Mutating a minibinder against an expansin

The target is an expansin from Mesangiospermae: MAKTLFIGVLLLGKLAKAGNHVFIHTIKFQPFSILRIKCRKEGGIRYTVSGYGIYLSVLISNVAGAGDVSAVKIKGTRTGWLPMGRNWGQNWHINADLNHQALSFEVTSSDGVTISSYNVAPKDWNFGQTFEGKQFES

The starting binder is: SKAESDRRIRRFVRRHARELARDEELSREQRRRARKLLREVRAGTVSVDKAMGMLLNQLNEQSKYSAQARRAKAEYERFKAEIDALKQ

All structures and outcomes here are computed predictions, not laboratory measurements.

The binder's D49, in helix 3, rests against target Y52 and G53 and hydrogen-bonds to the backbone of I54. Is D49K likely to harm binding? Yes, it is predicted to be very harmful. The variant cannot be placed reliably on the target. Aspartate can accept a hydrogen bond from a backbone NH, which the longer, positively charged lysine cannot, so this loop probably loses an anchor.

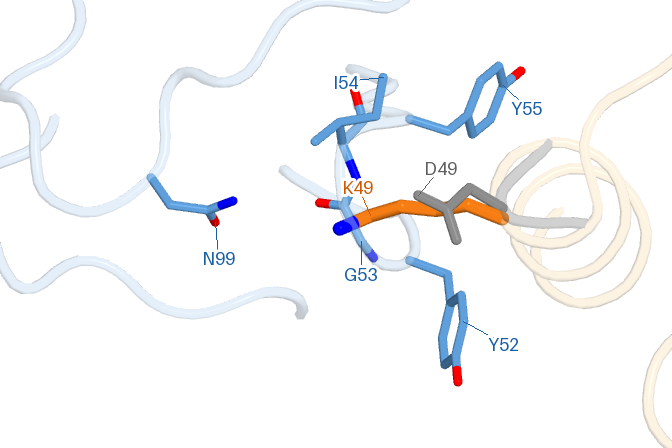
D49K overlaid on the parent's pose by target Y52, G53, I54 and Y55, with the old side chain gray, the new one orange and target residues blue. Only one of the repeated predictions is pictured each time, with dashes for its possible hydrogen bonds; only those that persist from model to model count as bonds in the text.

Does Y76I, at a helix 4 tyrosine that grazes target Y52, hurt or help predicted binding? Neither, and the parent sequence stays. The isoleucine makes no lasting contact, and the hydrogen bond from binder K87 to Y52 disappears. Both interactions therefore seem dispensable here.

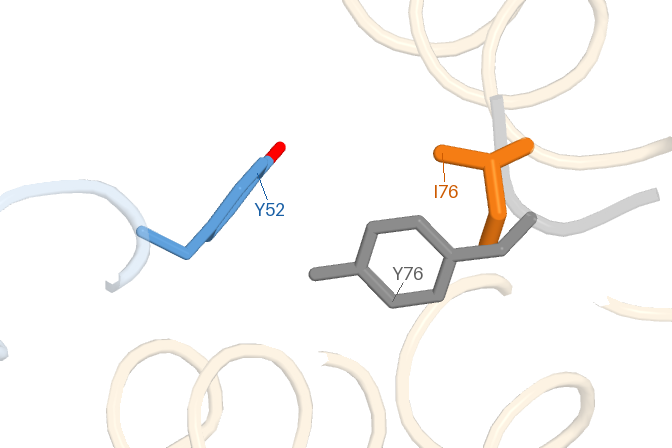
Y76I beside target Y52.

Binder Y65, in helix 3, brushes target K17. For predicted binding, is Y65Q an upgrade or a downgrade? A large downgrade, with no dependable bound structure. Such a faint contact does not explain the loss, though the ring might support the binder's own fold.

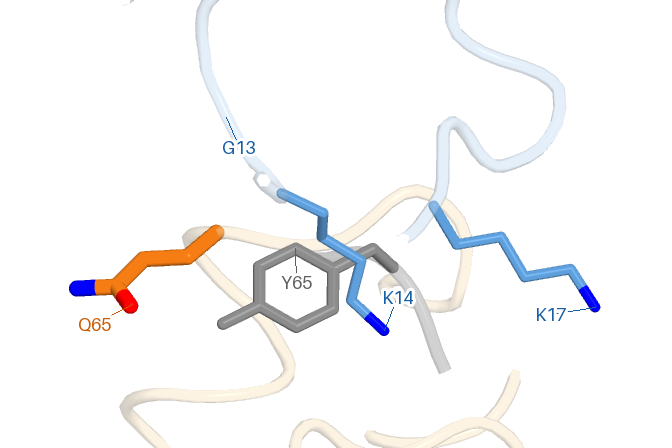
Y65Q overlaid on the parent's pose near target G13, K14 and K17.

Is E61M, which replaces a helix 3 glutamate hydrogen-bonded to target W88, likely to be harmful? Yes, predicted binding is worse. Methionine lies against the tryptophan, but the hydrogen bond is gone. Nonpolar contact appears to be a poor substitute for the carboxylate.

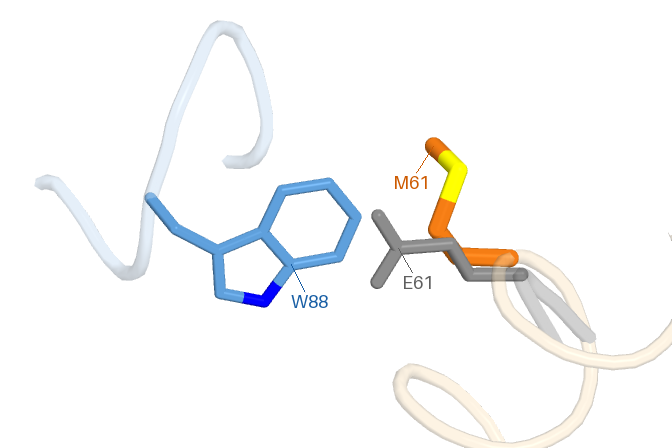
E61M beside target W88.

The binder's M54, in helix 3, sits against target Y55 and N87. Does M54N hurt or help? It is predicted to hurt badly, leaving the binding position uncertain. A short, polar amide probably cannot cover the tyrosine ring as a flexible, nonpolar methionine does.

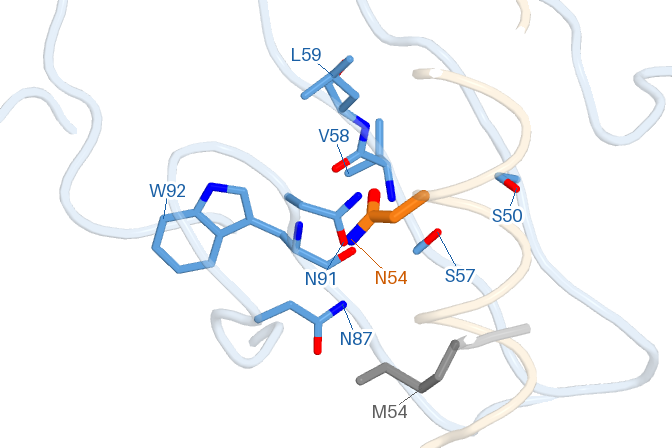
M54N overlaid on the parent's pose near target S50, S57, N87 and N91.

Is M54T, replacing that same methionine against Y55 and N87, an upgrade or a downgrade? A predicted downgrade, though milder than asparagine. Threonine only skims target Y55 and loses N87. Its methyl group may preserve a little nonpolar contact, but it seems to lack the reach.

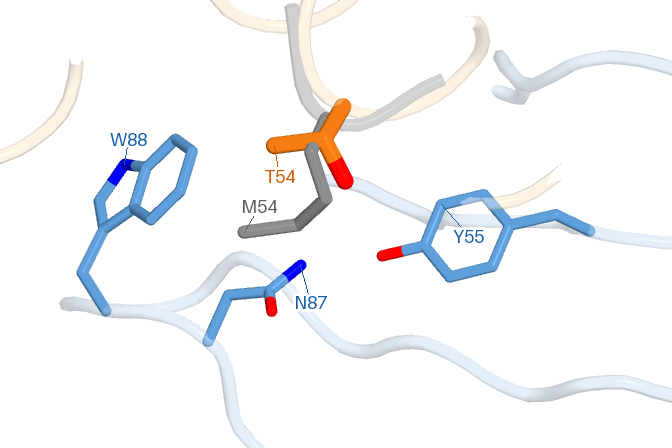
M54T with target Y55, N87 and W88.

Binder L56, in helix 3, lightly touches target S50 and G51. Is L56R likely to harm binding? Yes, severely, according to the prediction, which finds no convincing arrangement for the pair. A long, charged side chain may not fit where the helix approaches these small residues.

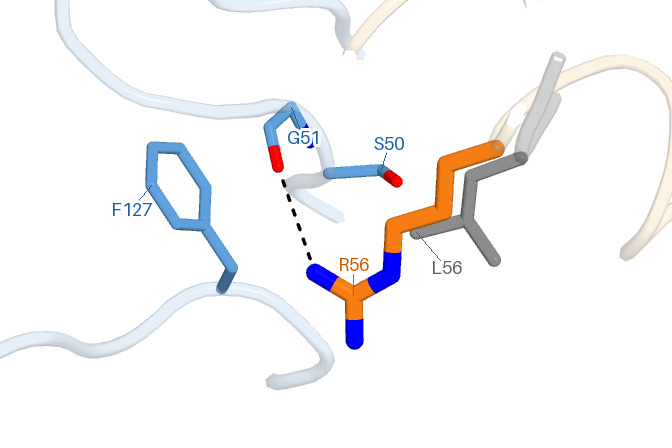
L56R near target S50, G51 and F127.

Does K50M, at a helix 3 lysine lying against target Y55, hurt or help predicted binding? It helps, and the variant becomes the parent sequence. Methionine keeps the Y55 contact and also reaches target N95, while binder E61 now packs against W88. It plausibly offers lysine's reach without the cost of partly burying a charge beside the ring.

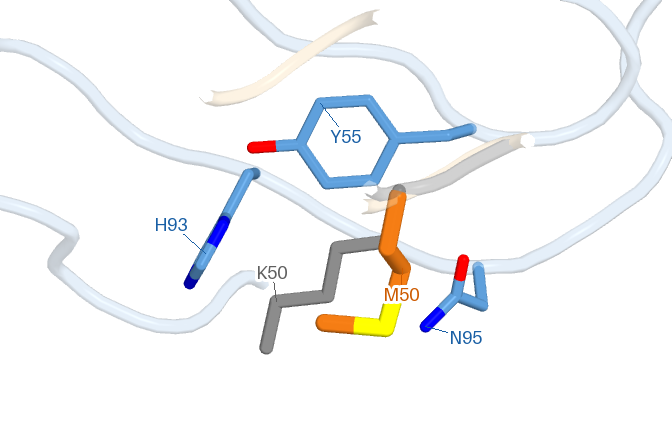
K50M with target Y55, H93 and N95.

In this new parent, binder E61 leans on target W88. Is E61Q an upgrade or a downgrade for predicted binding? A steep downgrade. Glutamine both touches W88 and hydrogen-bonds to it, so the contacts do not account for the drop. Methionine and glutamine both remove the negative charge, which may be what matters here.

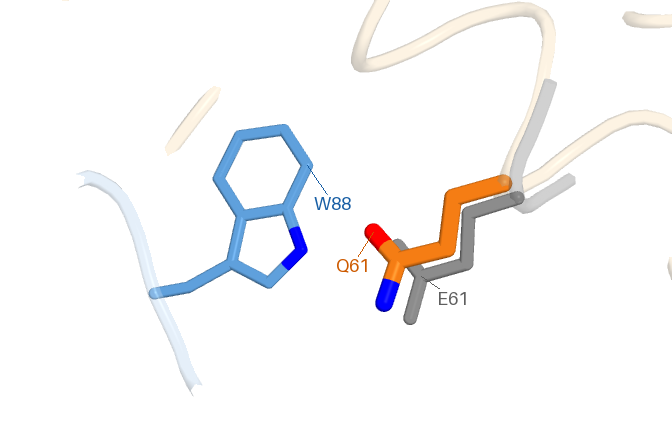
E61Q beside target W88.

Is N60S, at a helix 3 asparagine in faint contact with target S50, likely to be harmful? Yes, the predicted harm is large, and no trustworthy complex emerges. The original contact is too slight to show why the smaller serine fares so poorly.

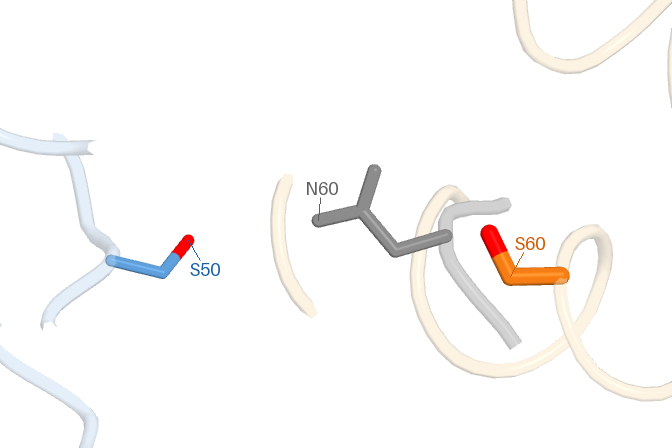
N60S overlaid on the parent's pose near target S50.

The binder's R33 reaches from helix 2 to lie against target W88. Does R33K hurt or help? It hurts predicted binding greatly, and the binder has no well-defined placement. Lysine keeps the charge but lacks arginine's flat guanidinium group, which may be what suits the tryptophan ring.

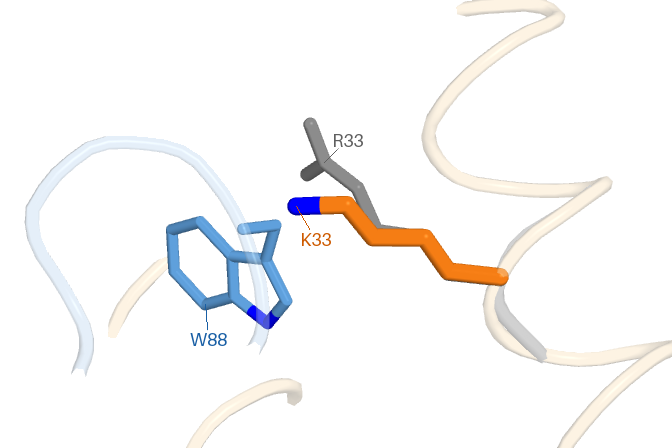
R33K overlaid on the parent's pose by target W88.

Binder D84, in helix 4, just reaches target Y52. Is D84V an upgrade or a downgrade? A major predicted downgrade, with no reliable docking position. The marginal contact offers little explanation, although valine, branched close to the backbone, may unsettle the helix.

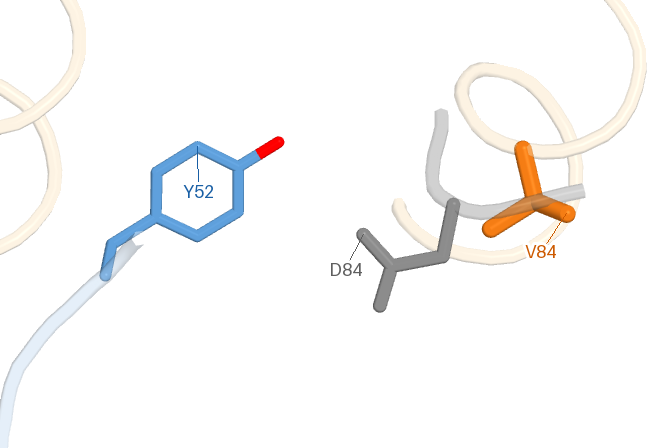
D84V overlaid on the parent's pose near target Y52.

Is R33F, another replacement for the arginine against target W88, likely to harm binding? Yes, it is predicted to do considerable harm. Phenylalanine touches both W88 and target N87, yet the added contact does not compensate. Taken with lysine, this suggests that the position needs a flat group and a positive charge together.

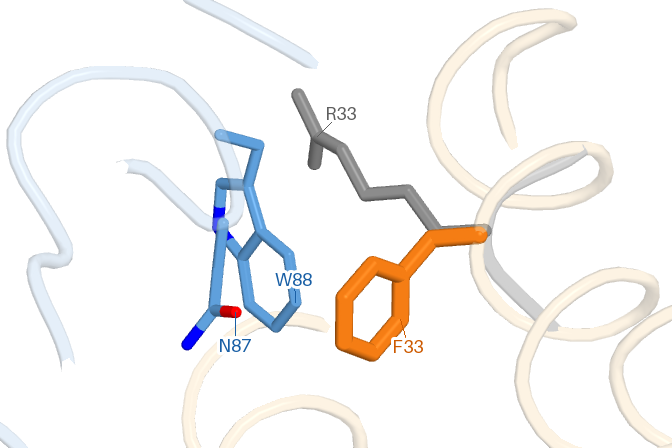
R33F by target N87 and W88, with the old binder overlaid on the new pose.

In the parent sequence, N57 in helix 3 hydrogen-bonds to target Y55 and S57. Does N57M hurt or help predicted binding? It hurts a great deal. Methionine spreads across target S57, N87, W88 and N91 but forms neither hydrogen bond. Burying those polar groups without a partner probably costs more than the wider contact gains.

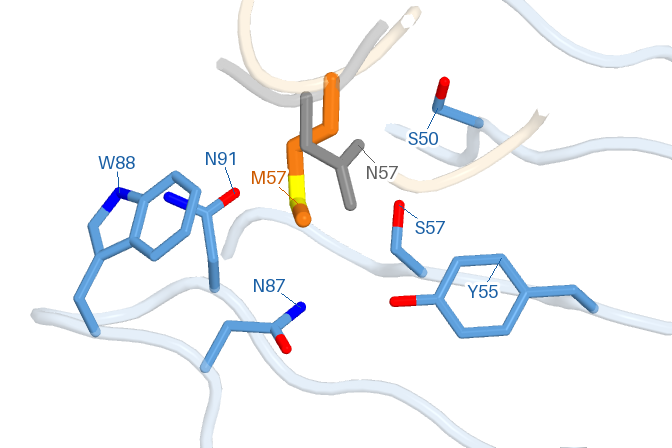
N57M among target Y55, S57, N87, W88 and N91.

Is S47V, at a binder loop serine that grazes target N95, an upgrade or a downgrade? A downgrade in predicted binding. Valine has no persistent contact with the target, although binder D49 now touches I54. Serine may better suit this loop leading into helix 3, but the contacts leave the cause open.

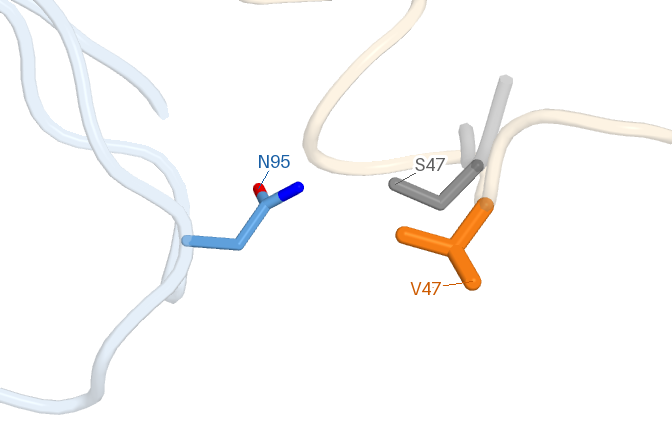
S47V near target N95.

Binder M54 now rests on target Y55 alone. Is M54F likely to be harmful to binding? Yes, very, with no credible bound arrangement predicted. The rigid ring may be too bulky. Since the smaller asparagine and threonine also do worse, methionine's combination of length, flexibility and nonpolar surface seems important.

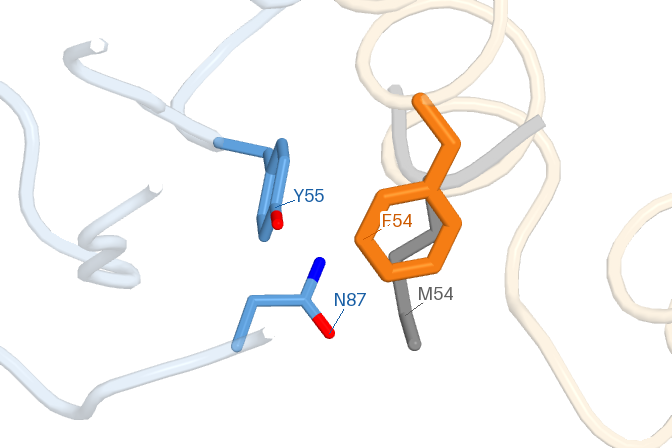
M54F with target Y55 and N87.

Does N57D, at the asparagine hydrogen-bonded to target Y55 and S57, hurt or help? It helps predicted binding and is carried into the parent sequence alongside K50M. Aspartate keeps both hydrogen bonds and adds contact with target W88. Nearly the same shape as asparagine but charged, it probably accepts those bonds more strongly, supplying what methionine could not.

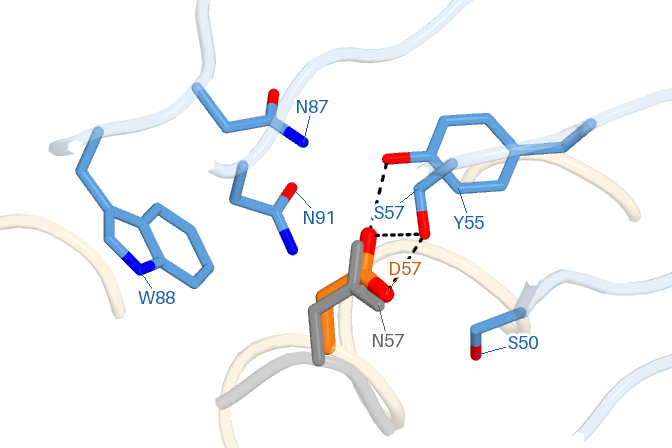
N57D among target Y55, S57, N87, W88 and N91.

The binder's Q58, in helix 3, sits against target W88. Is Q58N an upgrade or a downgrade? Neither; it is a predicted sideways move, and the parent is kept. The shorter amide still reaches W88, so the exact length seems to matter little.

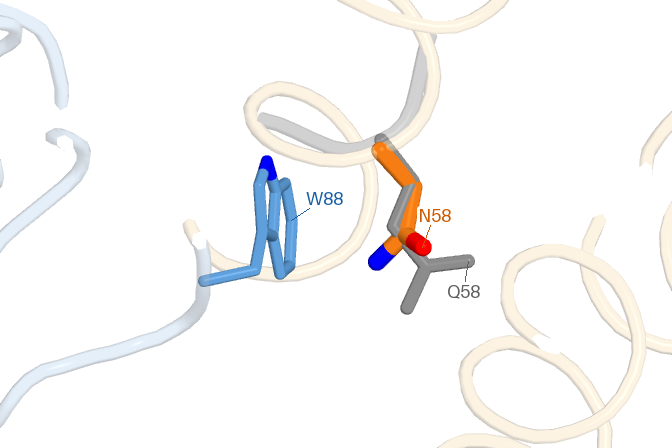
Q58N beside target W88.

The best design carries K50M and N57D, has a confidently modelled interface, and is predicted to bind far better than the starting one. Its sequence is: SKAESDRRIRRFVRRHARELARDEELSREQRRRARKLLREVRAGTVSVDMAMGMLLDQLNEQSKYSAQARRAKAEYERFKAEIDALKQ

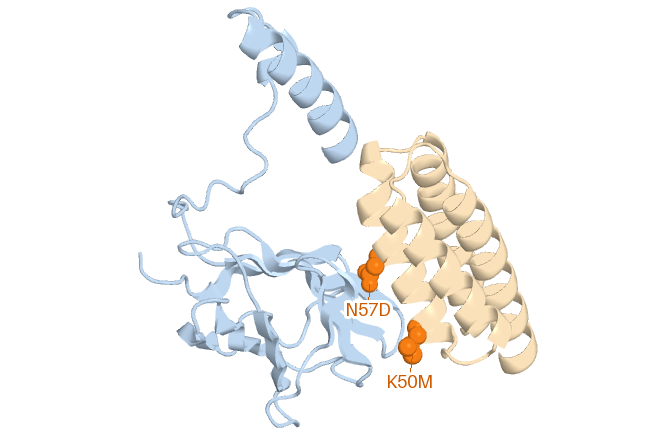
The final complex, with the target pale blue, the binder pale orange and the side chains that differ from the start as orange spheres.

What does this target want from a binder? The predictions favor covering its aromatic Y52, Y55 and W88, mainly with helix 3, while satisfying the polar groups nearby. Against target Y55, they favor flexible, nonpolar methionines at binder positions 50 and 54. Short acidic side chains suit position 49, facing the backbone of target I54, and position 57, facing target Y55 and S57. Around W88, they favor arginine at 33 and glutamate at 61, with either glutamine or asparagine at 58. Binder M52, K80 and K87 meet target Y52, but were not themselves mutated.

The predictions argue against trading hydrogen bonds for nonpolar bulk, reversing the charge at 49, neutralizing 61, or putting a short or aromatic side chain at 54. Even the similar-looking swaps R33K and E61Q are costly. They also favor keeping binder S47, L56, N60, Y65 and D84, where a light touch on the target does not mean a position is free to change.